Side-chain swaps in a nanobody against a Streptomyces winged helix-turn-helix transcriptional regulator

The target was a winged helix-turn-helix transcriptional regulator from Streptomyces, possibly a single domain of it.

Target sequence: MIRMDVAQPPWRRIAAALEQRIADGTYASGSRLPGTVPLSVEFGVAPSTVAKAVQDLKRRGLVTASPGWGTFVV

Starting nanobody, numbered sequentially along the chain: QVQLQESGGGLVQAGGSLRLSCAASGRTFSIILMGWYRQAPGKERELVATISSGGGIKYADSVRGRFTIARDNAKNTVYLQMNSLNPEDTAVYYCNAKRINRERLRLDEYWGQGTQVTVSS

Backbone model:
């Protein structure tokens, strides 16, 4: 499906991309998500922008955090 | 290893209530997510509710406002209070737990055997 893109906050674009990777199996269930720094480099944004995207995924139940050990795909 | 034991299923009339319990044993201190899934005949298993070790709760839209998940940390037990039941809630309900495997940096997943809930009209 081709979608007409409108201007969005960068964190929404990143959250959508990560969600797609979870959905298509690029990030397998139970696997560890890449850290905030590697993702910020990949997307060309501040780490805080990636953190906001990941926080959205957490709120939606797609990932879960283990302090000190990382964020994992549910 | 983690073992999960469900209880509390049964037959109930529409509009009624049931309370499911899931007791976890084994290496429970590394469990970071527990919850309930259900599977009706001929359908895919679906999420019902989860509760994280940090207290975060998520519900499926179909049960929001009718079901409540709660955790008793002292007993390593999660509960699902199911109110205003309707025939579409009929399913086998499975307890699920996810434990952090620090050696592999993965979540290990555990399932109970399931408990039948049948809601008659």
């Amino acid at each position: 499906m081709i979608r007409m893109d409108v201007a969005q906050p960068p964190w929404r674009r990143i959250a959508a991309a990560l969600e797609q990777r979870i959905a298509d199996g690029t990030y397998a269930s139970g696997s560890r998500l890449p850290g905030t720094v590697p993702l910020s480099v990949e997307f060309g944004v501040a780490p805080s922008t990636v953190a906001k995207a990941v926080q959205d995924l957490k709120r939606r139940g797609l990932v879960t955090a283990s302090p000190g050990w990382g964020t994992f795909v549910v | 290893q983690v073992q999960l034991q469900e209880s509390g299923g049964g037959l109930v009339q529409a509009g009624g209530s049931l309370r499911l319990s899931c007791a976890a044993s084994g290496r429970t201190f590394s469990i970071i997510l527990m919850g309930w899934y259900r599977q009706a005949p001929g359908k895919e298993r679906e999420l019902v509710a989860t509760i994280s070790s940090g207290g975060g709760i998520k519900y499926a839209d179909s049960v929001r406002g009718r079901f409540t998940i709660a955790r008793d940390n002292a007993k390593n037990t999660v509960y699902l209070q199911m109110n205003s039941l309707n025939p579409e809630d009929t399913a086998v309900y499975y307890c699920n737990a996810k434990r952090i495997n620090r050696e592999r940096l993965r979540l290990d997943e555990y399932w109970g055997q399931g408990t039948q809930v049948t809601v008659s009209s």

All structures and binding effects described here were predicted by computation, and none was measured.

1. Due to K58->G + I100->L, the predicted interaction was essentially undisturbed. In the nanobody's CDR2, K58 had lain against target R60 and G61 and hydrogen-bonded to the R60 backbone; glycine kept none of this. In CDR3, leucine covered the same target aromatics as I100, namely W69 and F72. The lysine's contacts therefore seemed dispensable, unless the leucine made up for them. The starting design remained the parent.

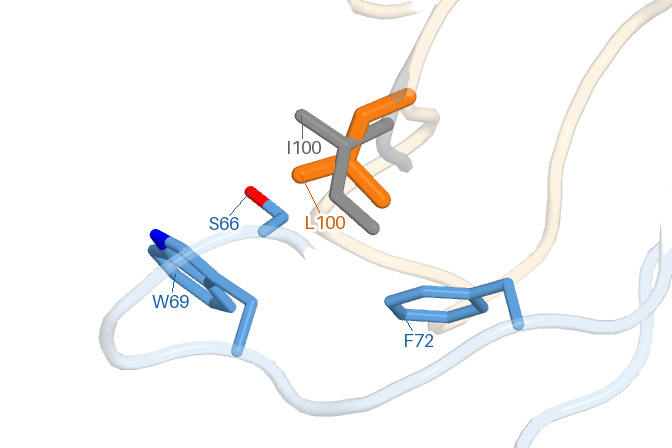
I100->L beside target S66, W69 and F72, with the old side chain gray, the new one orange and target residues blue. Here and below, any dashes link polar atoms that lie close in one sampled model; the description keeps to bonds found in a majority of the models.

2. By the model's reckoning, the I32->L + L107->I variant was a far weaker binder than the parent, and it could not be placed reliably on the target. Nanobody I32, in CDR1, had only grazed target T64 and S66. L107, in CDR3, had rested against target G30 and F72 and shared a main-chain hydrogen bond with G30. Position 107 had more to lose, although the pair did not separate the two effects. Both swaps were dropped.

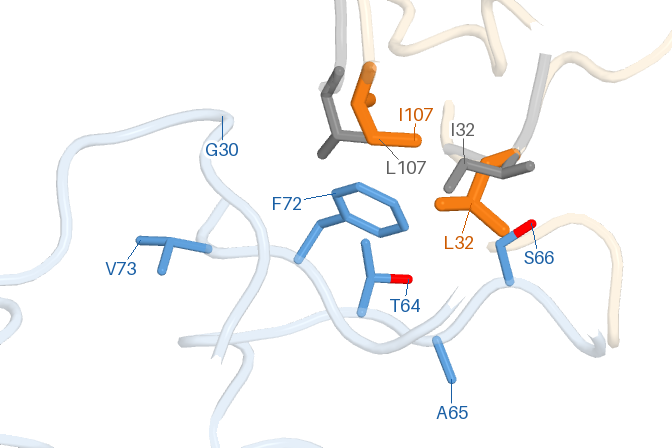
I32->L + L107->I laid onto the parent's pose, near target G30, T64, S66 and F72.

3. The R106->Q + L107->E variant was predicted to bind much worse, with no dependable docking arrangement. Nanobody R106 had hydrogen-bonded to the backbone of target S29, and glutamine offered a shorter, uncharged substitute. Glutamate brought a charge to the spot where leucine had met the target's F72 ring, and burying it there would probably be costly. The parent was kept.

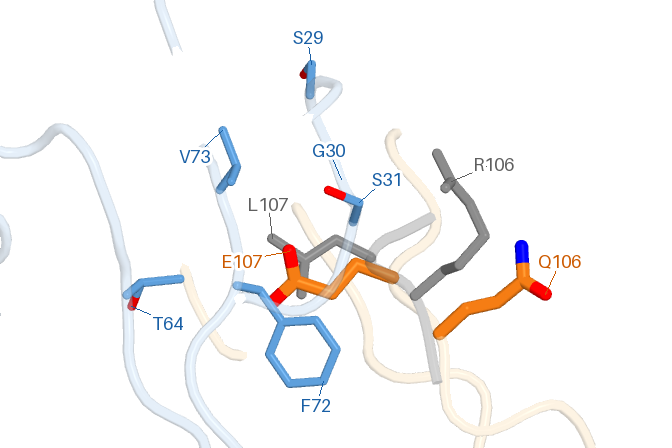
R106->Q + L107->E laid onto the parent's pose, near target S29, G30 and F72.

4. Due to L105->G + L107->Y, the modelled interaction was severely undermined, leaving the binding position uncertain. Glycine removed the CDR3 side chain that had leaned on target R32 and W69, and probably loosened the loop. Tyrosine put a large, polar-tipped ring where leucine had fitted against target G30 and F72. Either could have done the damage, and neither was retained.

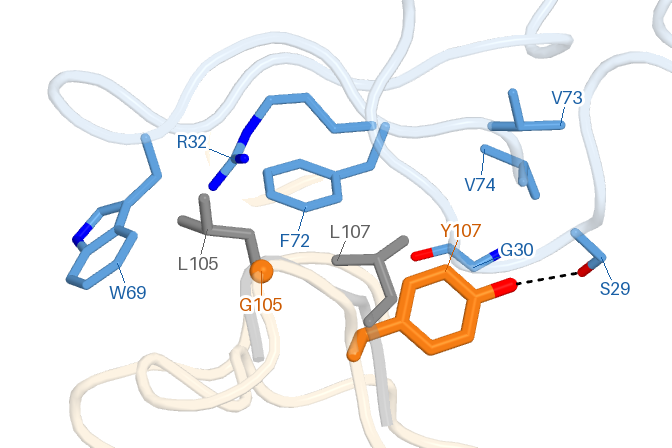
L105->G + L107->Y with target G30, R32, W69 and F72.

5. The model judged L107->I alone a far weaker binder than the parent and found no convincing placement for it. Isoleucine is as large and as hydrophobic as leucine, but branches next to the main chain. That shape may have spoiled the fit against target F72 or strained the backbone hydrogen bond to target G30. This swap was enough to account for the loss in candidate 2, and leucine stayed.

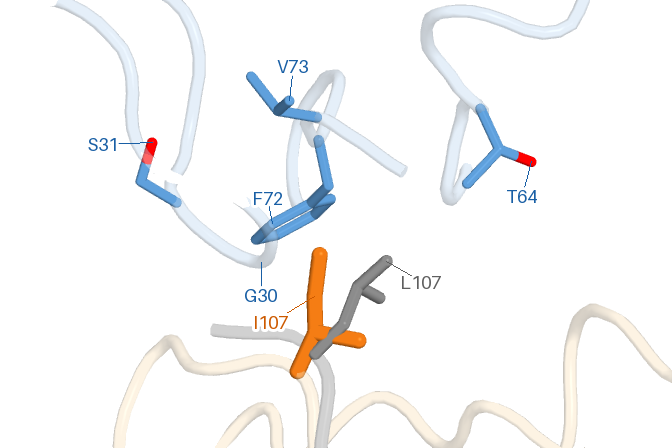
L107->I laid onto the parent's pose, near target G30, T64 and F72.

6. With L33->G + R106->K, predicted binding was much worse and the complex was poorly defined. Glycine took away the hydrophobic contact between CDR1 residue L33 and target V74. Lysine preserved the charge of R106 but lacked its broad guanidinium group, and may not have reproduced the hydrogen bond to the target's S29 backbone. The two effects could not be told apart, and the parent stood.

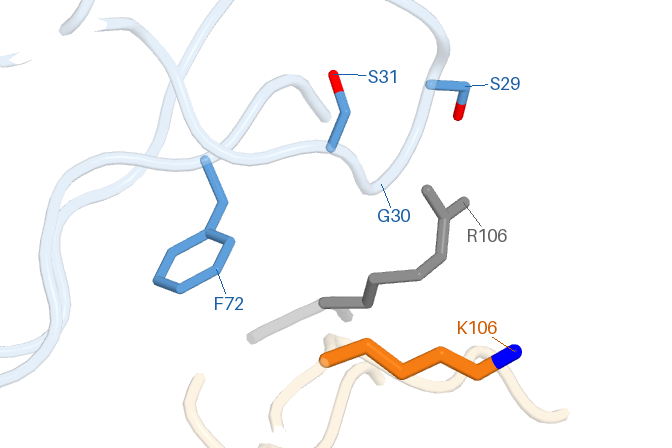
R106->K laid onto the parent's pose, near target S29, G30, S31 and F72.

7. Due to K58->R + L105->D, the predicted interaction was reinforced. Nanobody R58 repeated the lysine's contacts with target R60 and G61, including the hydrogen bond to the R60 backbone. D105 gave up the leucine's contact with target W69, but stayed against target R32 and formed a salt bridge with it. Elsewhere, nanobody S30 and I32 settled against target W69 and T64, respectively. The new charge pair was a plausible source of the gain, though neither swap was tested alone. This candidate became the parent.

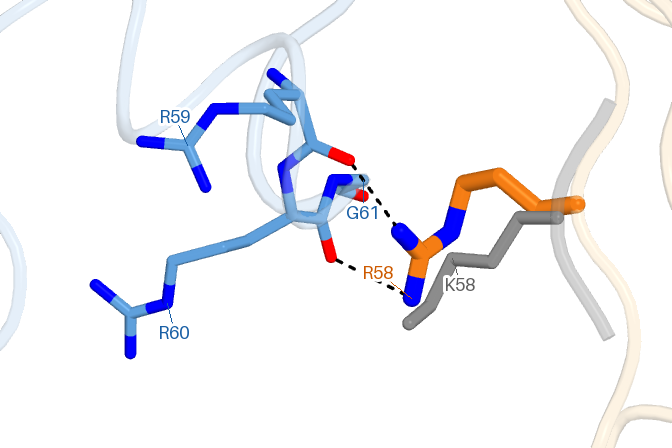
K58->R with target R59, R60 and G61.

8. By the model's reckoning, R106->K + L107->G gave a far weaker binder than the new parent, with no trustworthy bound structure. Nanobody R106 had been touching target G30 as well as bonding to the S29 backbone. Glycine at 107 could in principle still form the main-chain bond to G30, but it had no side chain to set against target F72 and probably left the loop more mobile. Both swaps were discarded.

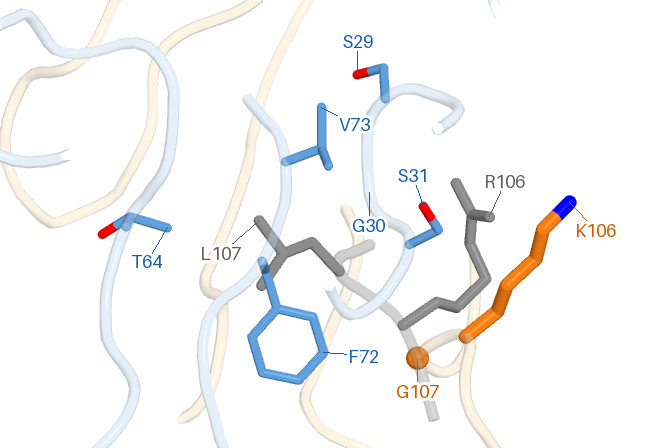
R106->K + L107->G with target S29, G30 and F72.

9. The R102->M + L107->Q variant was expected to bind much worse, and its position on the target was unresolved. CDR3 residue R102 had lain on target W69; methionine could offer that ring a flexible chain but no positive charge. Glutamine placed a polar amide on the leucine's site by target G30 and F72. As in candidate 3, a polar group there seemed a poor match, though a second swap again clouded the reading. The parent was unchanged.

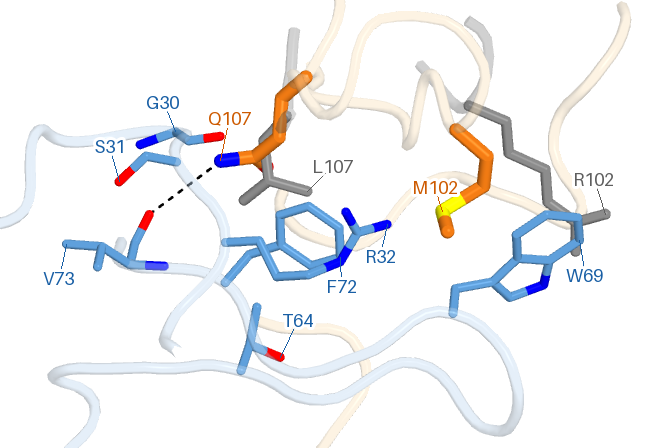
R102->M + L107->Q with target G30, W69 and F72.

10. Due to K98->W, the computed interaction was reinforced. This CDR3 position touched target V74 both before and after the swap. A broad indole ring plausibly suited the nonpolar valine better than a flexible, charged lysine had. The gain came even though nanobody S30 and I32 lost their contacts with target W69 and T64, suggesting that those contacts mattered little. W98 was carried forward in the new parent.

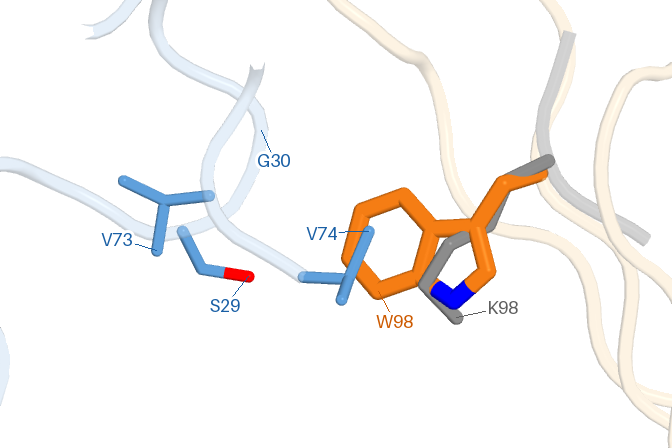
K98->W with target S29, G30, V73 and V74.

11. The model rated D105->Y + L107->F a far weaker binder than the parent and could not settle on how it docked. Tyrosine removed the charge that had paired with target R32. Phenylalanine kept position 107 hydrophobic, but its rigid ring may have been too bulky for the space beside target G30 and F72, as tyrosine may have been in candidate 4. Neither swap was kept.

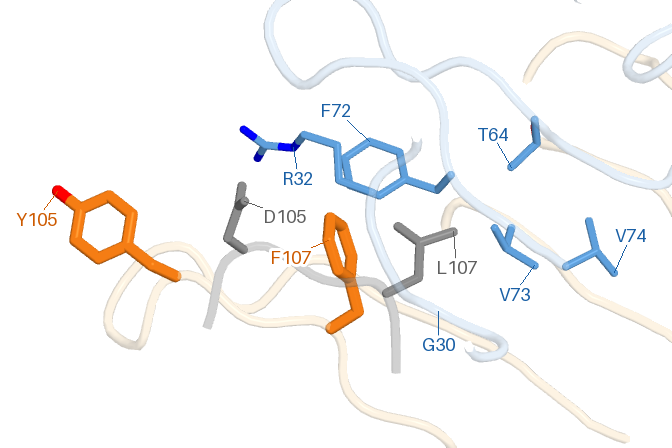
D105->Y + L107->F with target G30, R32 and F72.

12. For R106->K + L107->S, the prediction was much worse binding, without a reliable bound arrangement. Small, polar serine could replace little of the leucine's surface against target F72, while lysine altered the group that had bonded to the target's S29 backbone. R106->K had so far appeared only alongside another swap, so its own cost was unknown. The parent was retained.

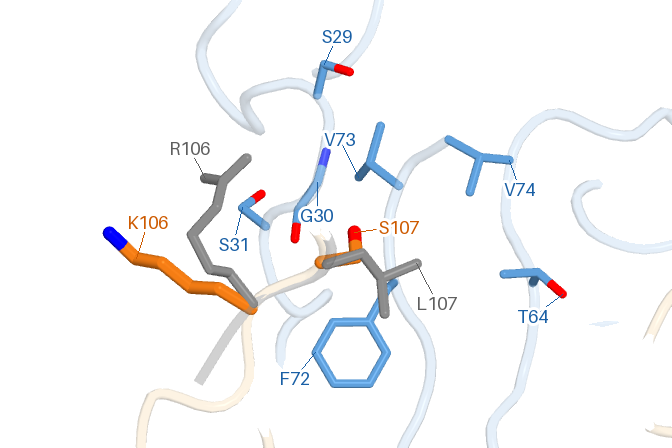
R106->K + L107->S laid onto the parent's pose, near target S29, G30 and F72.

13. Due to R102->S + L107->F, the predicted interaction was badly undermined, and the docking was again uncertain. Serine was probably too short to cover target W69 as nanobody R102 had. Phenylalanine at 107 had now accompanied a large loss with two different partner swaps, which was consistent with crowding near target G30 and F72 without proving it. The candidate was set aside.

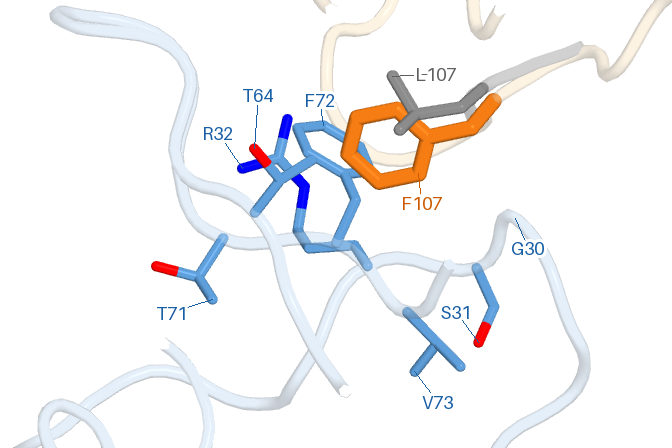
L107->F laid onto the parent's pose, near target G30, T64 and F72.

14. By the model's reckoning, the I32->V variant was about as good a binder as the parent. Nanobody I32 had rested on target S66, whereas valine, one carbon smaller, only brushed T64 and S66. Nanobody L107 also lost its close fit against target G30. These small losses had no evident cost, suggesting that position 32 lay at the margin of the interface. The parent kept its isoleucine.

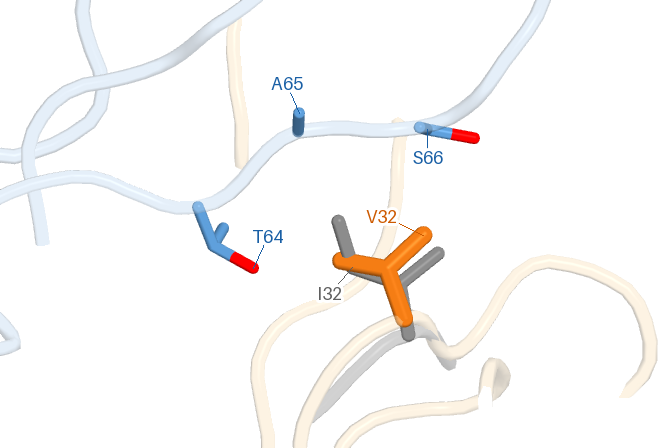
I32->V with target T64, A65 and S66.

15. The L107->G + E109->D variant was predicted to bind much worse and had no well-defined position on the target. CDR3 residue E109 had made no lasting target contact, and aspartate preserved its charge. The likelier cause was thus the removal of the leucine side chain from target G30 and F72, as in candidate 8. Both swaps were dropped.

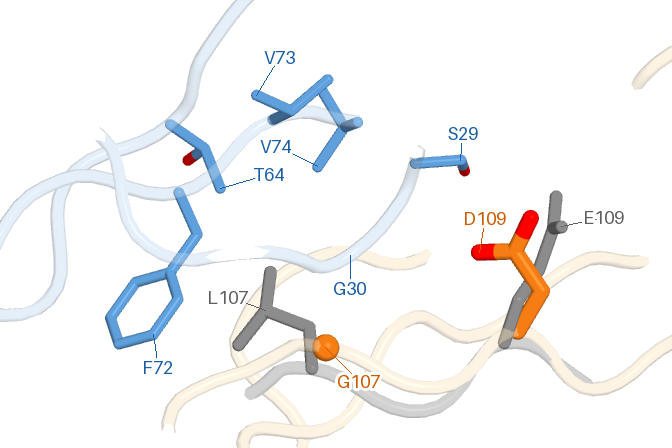
L107->G + E109->D laid onto the parent's pose, near target S29, G30 and F72.

16. Due to I100->M + E109->K, the modelled interaction was reinforced. Methionine lay against target W69, as isoleucine had in the parent, and K109 came just within reach of target S29, where glutamate had made no lasting contact. Nanobody L107 lost its close fit against target G30 but kept the main-chain bond. These contacts did not explain the gain. A flexible, sulfur-containing chain may have suited the indole ring, or the charge reversal may have helped. Both swaps passed into the new parent.

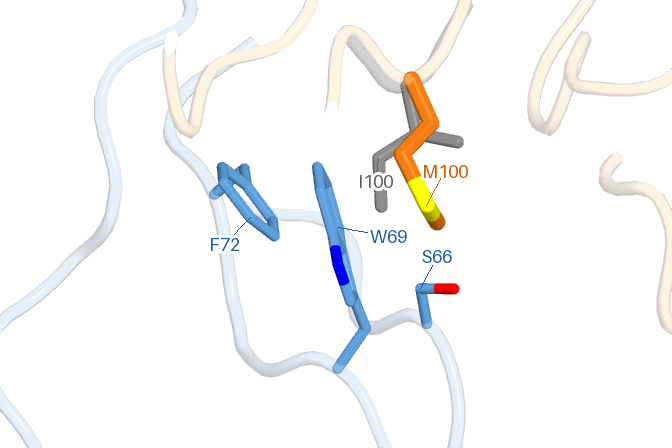
I100->M with target S66, W69 and F72.

17. On this parent, the model judged L107->I a far weaker binder. The nanobody shifted on the target, with I107 touching W69 and F72 but lacking the main-chain bond to G30. Nanobody R58 and R106 lost their hydrogen bonds to the target's R60 and S29 backbones, and D105 lost its close fit against target R32. New bonds from nanobody I32 to target T64 and from R58 to target V74, plus an R58 contact with target L62, did not compensate. Leucine's shape appeared to hold a whole set of contacts in register, and it was retained.

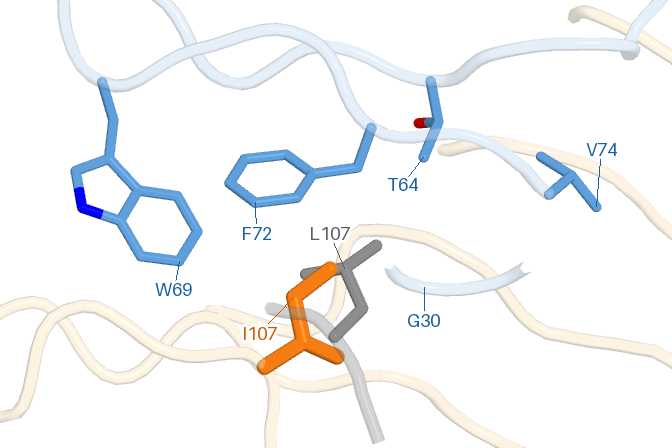
L107->I with target G30, T64, W69, F72 and V74.

18. With R102->K + L107->I, predicted binding was much worse. Nanobody K102 still lay on target W69 and I107 on F72, but the main-chain bond to G30 was absent. Nanobody R58, D105 and R106 lost the same contacts as in candidate 17, while I32 bonded to target T64 and W98 met target V73. The repeated pattern pointed to the isoleucine rather than the lysine, and the parent stood.

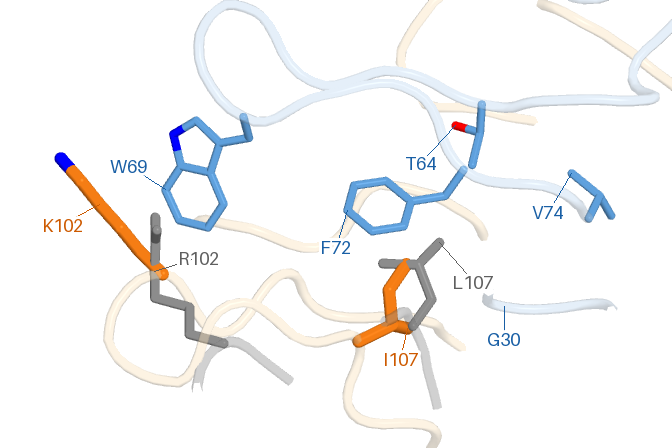
R102->K + L107->I with target G30, W69 and F72.

Candidate 16 was the best design overall, carrying K58->R + K98->W + I100->M + L105->D + E109->K. It was predicted to bind far better than the starting nanobody, and its interface was modelled with confidence.

Final sequence: QVQLQESGGGLVQAGGSLRLSCAASGRTFSIILMGWYRQAPGKERELVATISSGGGIRYADSVRGRFTIARDNAKNTVYLQMNSLNPEDTAVYYCNAWRMNRERDRLDKYWGQGTQVTVSS

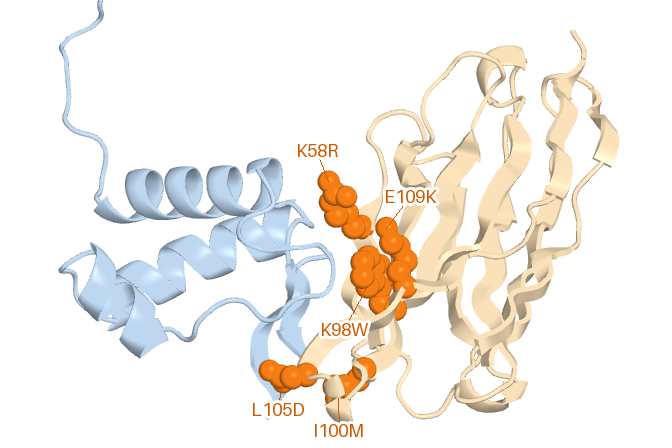
The whole final complex, with the target pale blue, the nanobody pale orange and the side chains that differ from the start as orange spheres.

Above all, the predictions favored leucine at nanobody position 107, with its side chain against target F72 and its main chain bonded to target G30. Isoleucine alone caused a large predicted loss. Aromatic, polar, acidic and glycine replacements all accompanied similar losses, although each came with a second swap.

Around that anchor, the predictions favored tryptophan at 98, against target V74 and, in the final model, G30; this was the only gain traced to a single swap. They also favored a hydrophobic chain at 100 on target W69 (methionine, gained together with K109) and an acidic residue at 105 facing target R32 (aspartate, gained together with R58). Nanobody L33 on target V74, R102 on W69 and R106 at the S29 backbone completed the main contacts and were best left in place, though none was varied alone. Positions 32 and 58 appeared more forgiving. What the predictions most consistently disfavored was any change to the size, branching or polarity of the side chain at 107.